Q: The target is an acyl carrier protein from a flowering plant, with this sequence: MQAARNAIRLLRSFPPPPPAALVWVPAGSRRVSSQASAAAVLLEKQEVTDRVLDLLRSCPFIDPSKVSPTANFKNDLQLDMLDNVQVMVAVEEEFAVEIPNSEADKISSAAHLIDYIAAHPQAK

The starting binder is a nanobody: QVQLVESGGGLVQVGGSLRLSCVVSGSGLGKWKQGWYRQAPGKRREMVADIVNEPEHTYAGSVKGRFTISRDNAKKTSYLQMNNVKPEDTGVYYCRLGIWQIYWGQGTQVTVSS

Here is the predicted structure of the unmutated complex.
Amino acid sequence: MQAARNAIRLLRSFPPPPPAALVWVPAGSRRVSSQASAAAVLLEKQEVTDRVLDLLRSCPFIDPSKVSPTANFKNDLQLDMLDNVQVMVAVEEEFAVEIPNSEADKISSAAHLIDYIAAHPQAK
Amino acid sequence: QVQLVESGGGLVQVGGSLRLSCVVSGSGLGKWKQGWYRQAPGKRREMVADIVNEPEHTYAGSVKGRFTISRDNAKKTSYLQMNNVKPEDTGVYYCRLGIWQIYWGQGTQVTVSS
Repeated sequence: MQAARNAIRLLRSFPPPPPAALVWVPAGSRRVSSQASAAAVLLEKQEVTDRVLDLLRSCPFIDPSKVSPTANFKNDLQLDMLDNVQVMVAVEEEFAVEIPNSEADKISSAAHLIDYIAAHPQAK
Repeated sequence: QVQLVESGGGLVQVGGSLRLSCVVSGSGLGKWKQGWYRQAPGKRREMVADIVNEPEHTYAGSVKGRFTISRDNAKKTSYLQMNNVKPEDTGVYYCRLGIWQIYWGQGTQVTVSS
């Protein structure tokens, strides 16, 4: 799952391979993640809900009429594995967070996602 | 169709300032997310700044405190204000738009000279 998520992140940024090597990445795990300049205050759950639902309804491979705060990604929104990865990466960009593979694998519904983001201290 | 046109690039002295613009045109846009990327010679294209949740934005560590991203929704224009530029800021700057379908401009060259 994490390798697929990393590949999707790369495709979304349209990067060419490094000119020195096709597979070489000079910086190990040093990532420029979101920088929080605001106080460490959690987002309100209603704001997270509204933003998650708006994001899901804007998705071209999701039927907006099936989006709800409790929608199951596989059963209600009919997302396959790659669709789910794309959703998680889009969520990371929306809230400026990184979701570890172990947490992303547990998130199977809008309700789970909303709870995760609302409890996330770095979500914006 | 959606089109992005960058402008404002050019030659700028070290320590100087430059303002890049990205005008978005077209119809049928859904929810969209704007950002700026750059590519230096011999390097990968990298994120410079993204609009996240106003007034909250994200920046690459190398530009934080010097660059500011902003947006004028009435003019459908994104801006990148580049202050206190350094030689490592030299490169082609691209604006990026979208969440699910990603659109790129053709880029505008920024060259920092001493």

Numbering runs sequentially along each chain. What is the site like?

A: It is largely helical. Target L55, P60, F61, V87 and A90 form a hydrophobic patch, accompanied by charged R12, E47, R51, E93 and E94. Every structure and outcome here is a computed prediction, not a measurement.

Q: Does the binder's N53S+W100A variant weaken or strengthen association?

A: It greatly weakens predicted association. Binder N53 hydrogen-bonds to target E47 and K124, while W100 in CDR3 covers the hydrophobic patch. With both shortened, no reliable pose emerges, and either loss could be responsible.

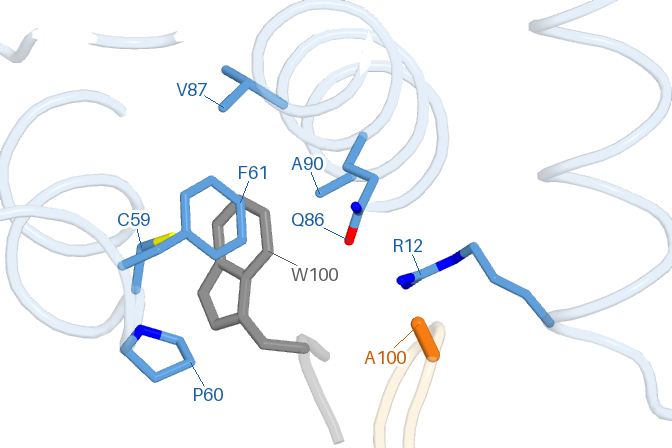
W100A overlaid on the earlier pose, with the old side chain gray, the new orange, and target residues including P60, F61 and V87 blue. Each close-up shows one of several predicted models, with close polar atoms joined by dashes; only those that persist from model to model count as bonds in the text.

Q: Does E54N+Y59R impair binding?

A: No, predicted binding improves, making this the incumbent. Both CDR2 positions previously make little contact. In a shifted pose, binder N54 hydrogen-bonds to target D54, and binder R59 to the backbone of target E94 and K124. Removing an acid near D54 and adding a long hydrogen-bond donor may both help.

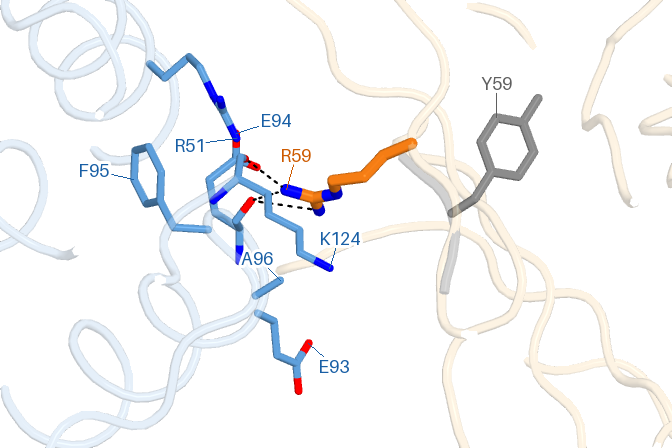
Y59R in the new pose, with target R51, E94 and K124.

Q: Does K33R+V52A lose affinity?

A: Yes, predicted affinity falls sharply. In CDR1, R33 turns a marginal contact with target E94 into a salt bridge, but approaches positive target R51. Binder A52 loses valine's packing against R51, and the pose shifts. Repulsion or lost packing may outweigh the new bridge.

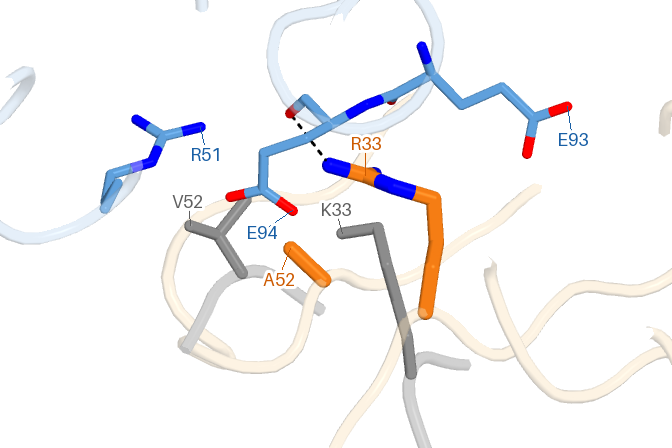
K33R+V52A with target R51, E93 and E94.

Q: Does H57N+R96Q weaken or strengthen association?

A: It severely weakens modelled association, leaving no dependable pose. Binder H57 only grazes target E47, whereas R96 in CDR3 forms a salt bridge with target E93, which neutral glutamine cannot reproduce.

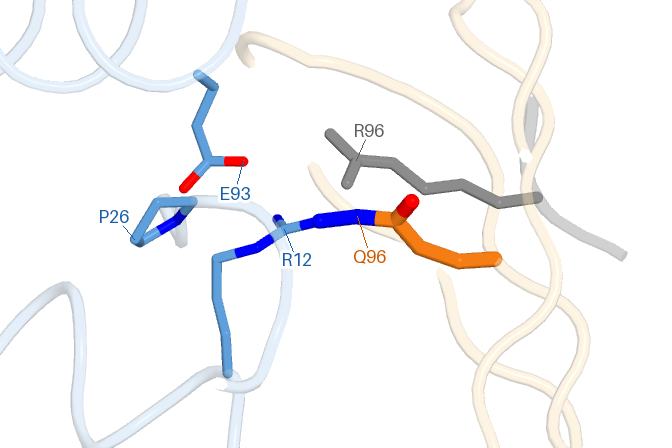
R96Q with target R12, P26 and E93.

Q: Does R96D+W100D impair binding?

A: Yes, predicted binding suffers badly, and placement becomes uncertain. One aspartate replaces the positive partner of target E93, the other the ring covering the hydrophobic patch. Both seem chemically mismatched.

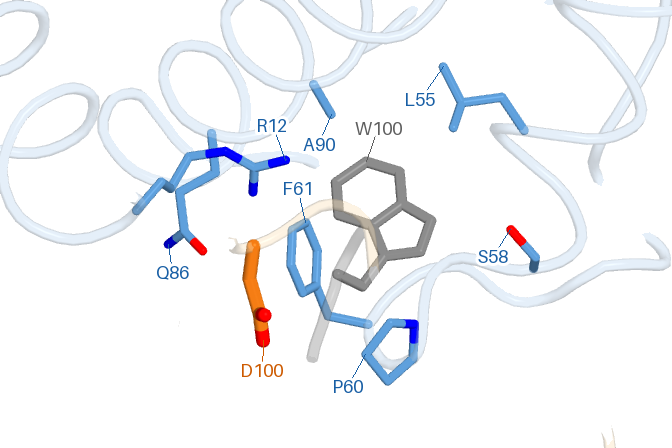
W100D overlaid on the earlier pose, with target L55, P60 and F61.

Q: Does N54D+P55E lose affinity?

A: Yes, computed affinity drops. The pose shifts, and the binder loses N54's hydrogen bond to target D54 and P55's packing on target E47. Neither new acid finds a steady partner, plausibly because those target residues are also negative.

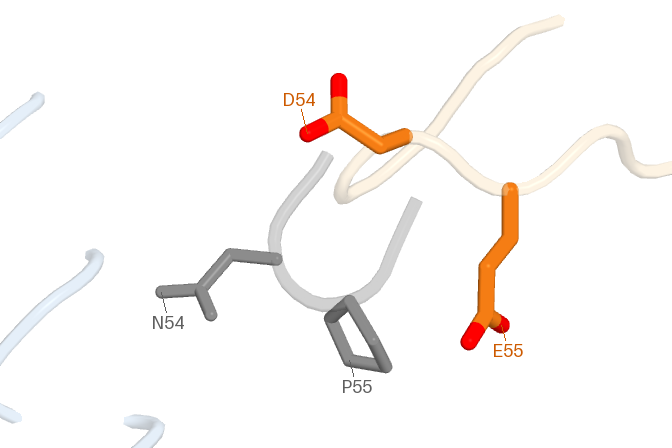
N54D+P55E in the new pose, with no target residue close enough to draw.

Q: Does R96Y weaken or strengthen association?

A: It greatly weakens predicted association, with no convincing pose. This lone substitution shows that the position matters, probably because arginine pairs with target E93, despite lying near positive target R12.

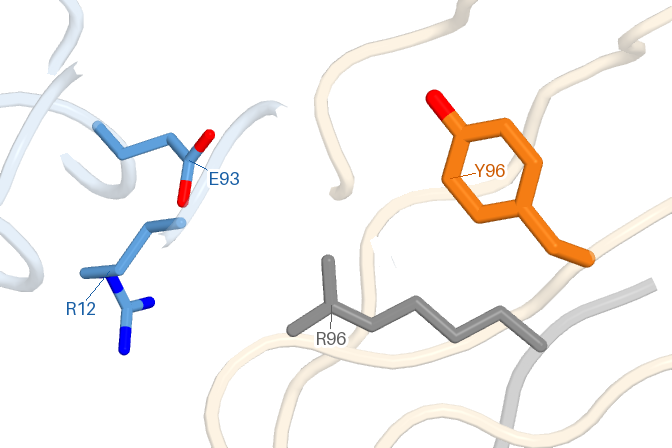
R96Y with target R12 and E93.

Q: Does N54Y+I99H impair binding?

A: Yes, modelled binding is impaired. Binder Y54 trades the hydrogen bond with target D54 for packing on target R51. In CDR3, H99 gains a hydrogen bond to target E94 but loses isoleucine's contact with target A90. Either trade could be unfavorable.

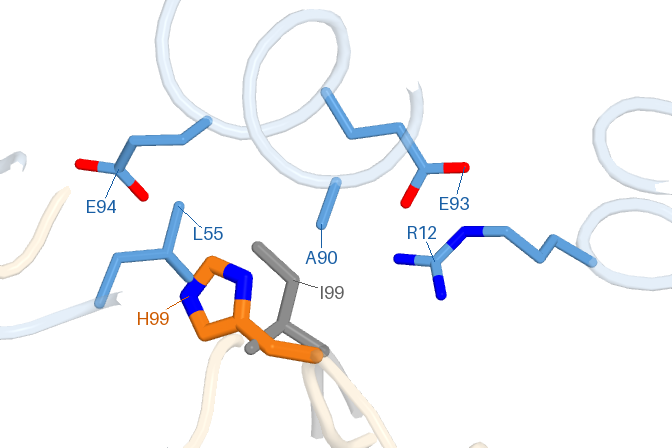
I99H with target L55, A90 and E94.

Q: Does N54S+R96G lose affinity?

A: Yes, a large loss is predicted, without a trustworthy pose. Glycine cannot form the salt bridge to target E93, and serine may be too short to reach target D54 as asparagine does.

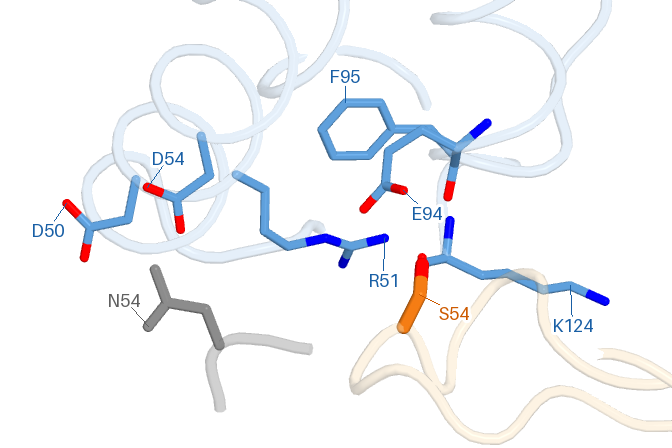
N54S overlaid on the earlier pose, with target R51 and D54.

Q: Does R96H weaken or strengthen association?

A: It leaves predicted association far weaker. Histidine, shorter and mostly neutral, loses the salt bridge to target E93 and makes no steady contact, again suggesting a need for arginine's reach and charge.

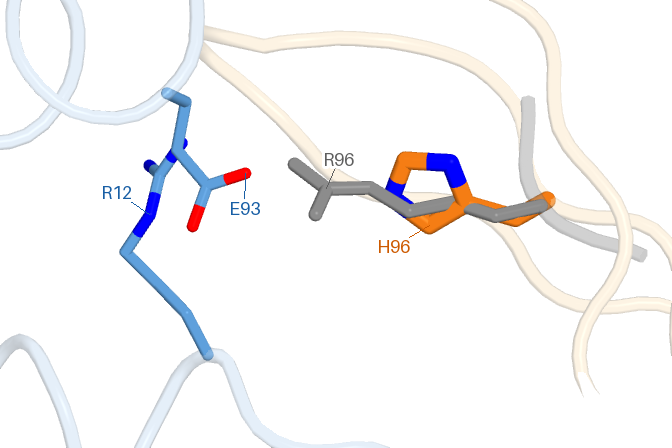
R96H with target R12 and E93.

Q: Does H57Y impair binding?

A: No, it improves predicted binding, and the incumbent becomes E54N+H57Y+Y59R. Where histidine merely brushes target E47, this CDR2 tyrosine hydrogen-bonds to target E47 and R51. Its longer reach and a hydroxyl that both donates and accepts probably suit that oppositely charged pair.

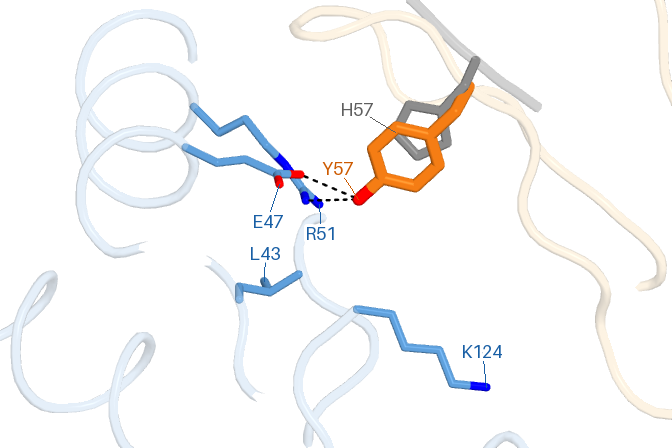
H57Y with target E47, R51 and K124.

Q: Does the P55N+Y57W variant lose affinity?

A: Yes, the predicted loss is large. Binder N55 loses proline's packing on target E47, and W57 gives up both tyrosine hydrogen bonds, only skimming target K124 in a shifted pose. A bulkier ring without a hydroxyl may fit poorly here.

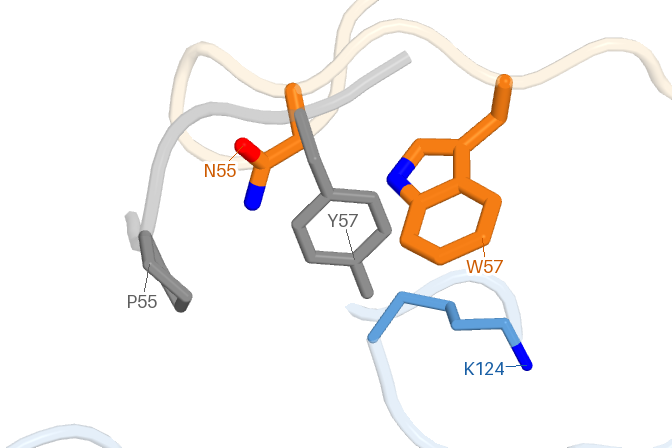
P55N+Y57W in the new pose, with target K124.

Q: Does V52I+I99V weaken or strengthen association?

A: It strengthens modelled association, and both substitutions enter the incumbent. Binder I52 still rests against target R51. Binder V99 keeps its backbone hydrogen bond to target R12 but sheds packing on target L55, A90 and E94. Framework A60 gains a backbone hydrogen bond to target K124. These contacts do not clearly explain the gain.

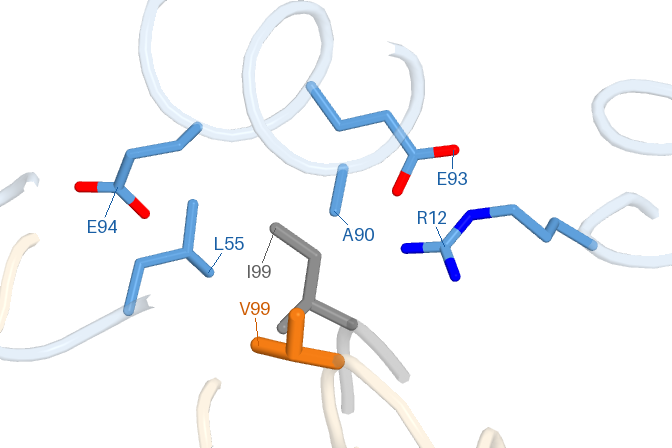
I99V with target R12, L55 and A90.

Q: Does P55E+R96N impair binding?

A: Yes, predicted binding is severely impaired, and no pose is reliable. Glutamate brings negative charge where proline meets target E47, while asparagine removes the charge that pairs with target E93.

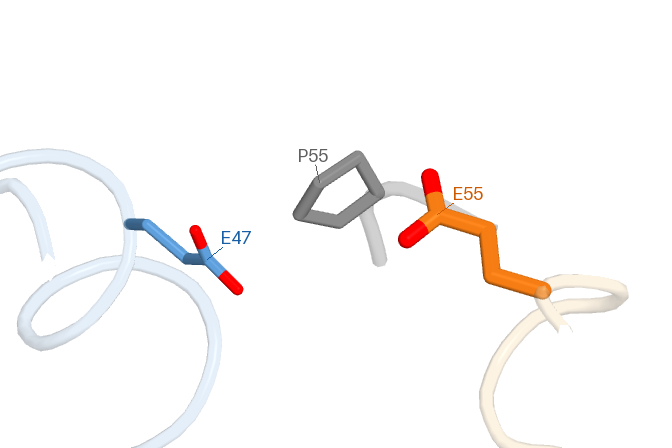
P55E overlaid on the earlier pose, with target E47.

Q: Does Y57F+R59H lose affinity?

A: Yes, computed affinity falls steeply as the pose shifts. Binder F57, lacking the hydroxyl, loses target E47 and R51. Binder H59 loses arginine's hydrogen bonds to the backbone of target E93, E94 and K124. Both losses probably contribute.

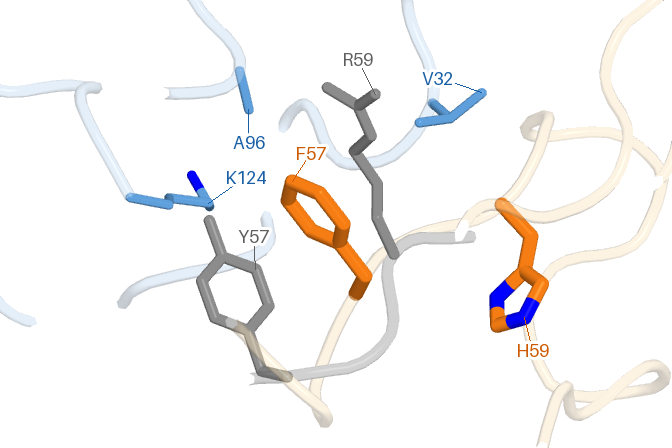
Y57F+R59H in the new pose, with target V32, A96 and K124.

Q: Does R59V+V99Y weaken or strengthen association?

A: It greatly weakens predicted association, and the binder sits differently. Its Y99 adds packing on target L55 and E94 and a hydrogen bond to E94, but valine's side chain at 59 cannot replace arginine's bonds to the target backbone, perhaps the greater cost.

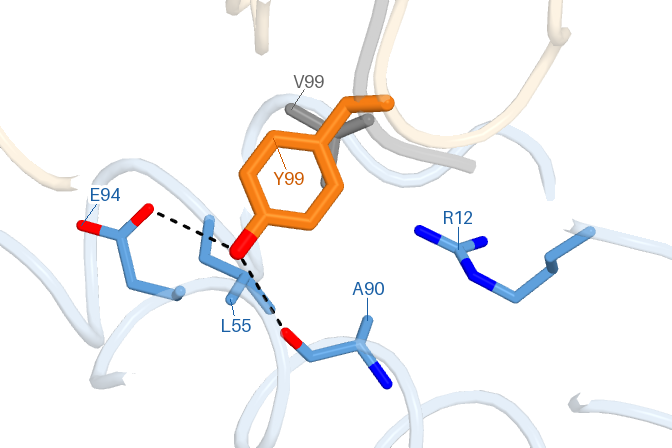
V99Y with target R12, L55 and E94.

Q: Does I52M+Y57K impair binding?

A: Yes, modelled binding is much worse. Binder M52 retains packing on target R51. Binder K57 forms a salt bridge with target E47 but puts positive charge beside R51, so it may suit only half of the pair that tyrosine bridges.

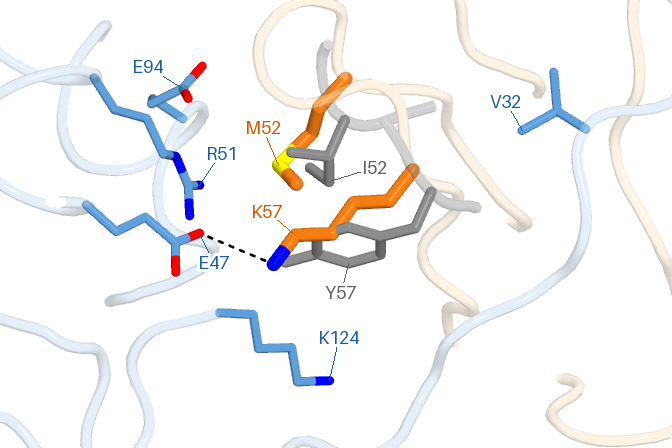
I52M+Y57K in the new pose, with target E47 and R51.

Q: Does R59Y+R96L lose affinity?

A: Yes, a heavy loss is predicted, with no credible pose. The binder gives up both the arginine that bonds to the target backbone and the one that pairs with the charge of target E93.

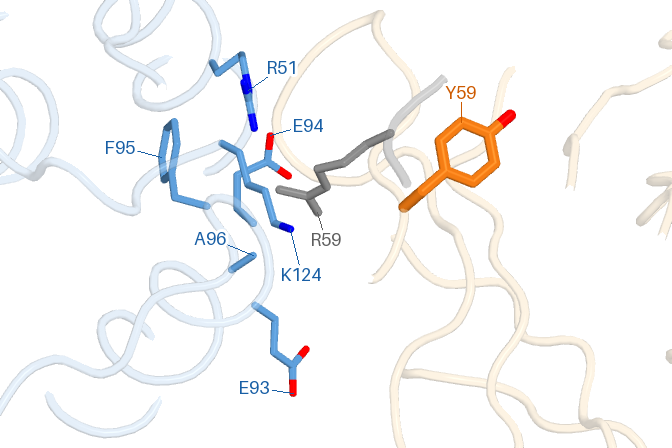
R59Y overlaid on the earlier pose, with target E93, E94 and K124.

Q: Which design is best overall?

A: V52I+E54N+H57Y+Y59R+I99V, predicted to bind far better than the start, with a confidently modelled interface: QVQLVESGGGLVQVGGSLRLSCVVSGSGLGKWKQGWYRQAPGKRREMVADIINNPEYTRAGSVKGRFTISRDNAKKTSYLQMNNVKPEDTGVYYCRLGVWQIYWGQGTQVTVSS

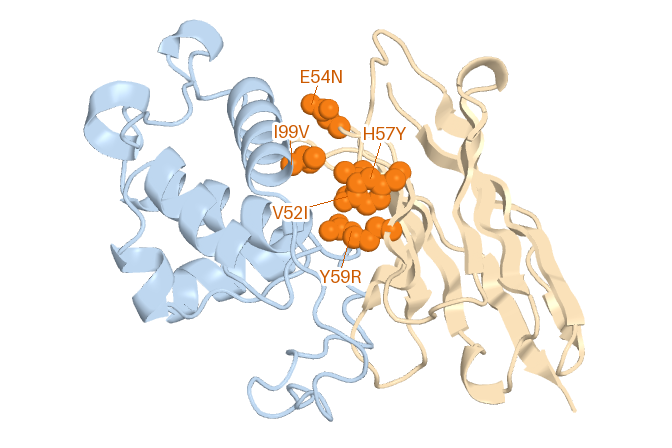
The final complex, with the target pale blue, the binder pale orange and the changed side chains as orange spheres.

Q: What does this target want from a binder?

A: In CDR3, the predictions favor R96 against target E93 and W100 over the hydrophobic patch. In CDR2, they favor Y57 bridging target E47 and R51, R59 bonding to the target backbone, neutral N54 beside target D54, and P55 against E47. Branched aliphatic residues suit binder positions 52 and 99. Only R96 and Y57 have support from single substitutions; the rest are inferred from pairs. The predictions argue against replacing binder R96, placing acids at 54 or 55, or gaining a new contact at the expense of these anchors.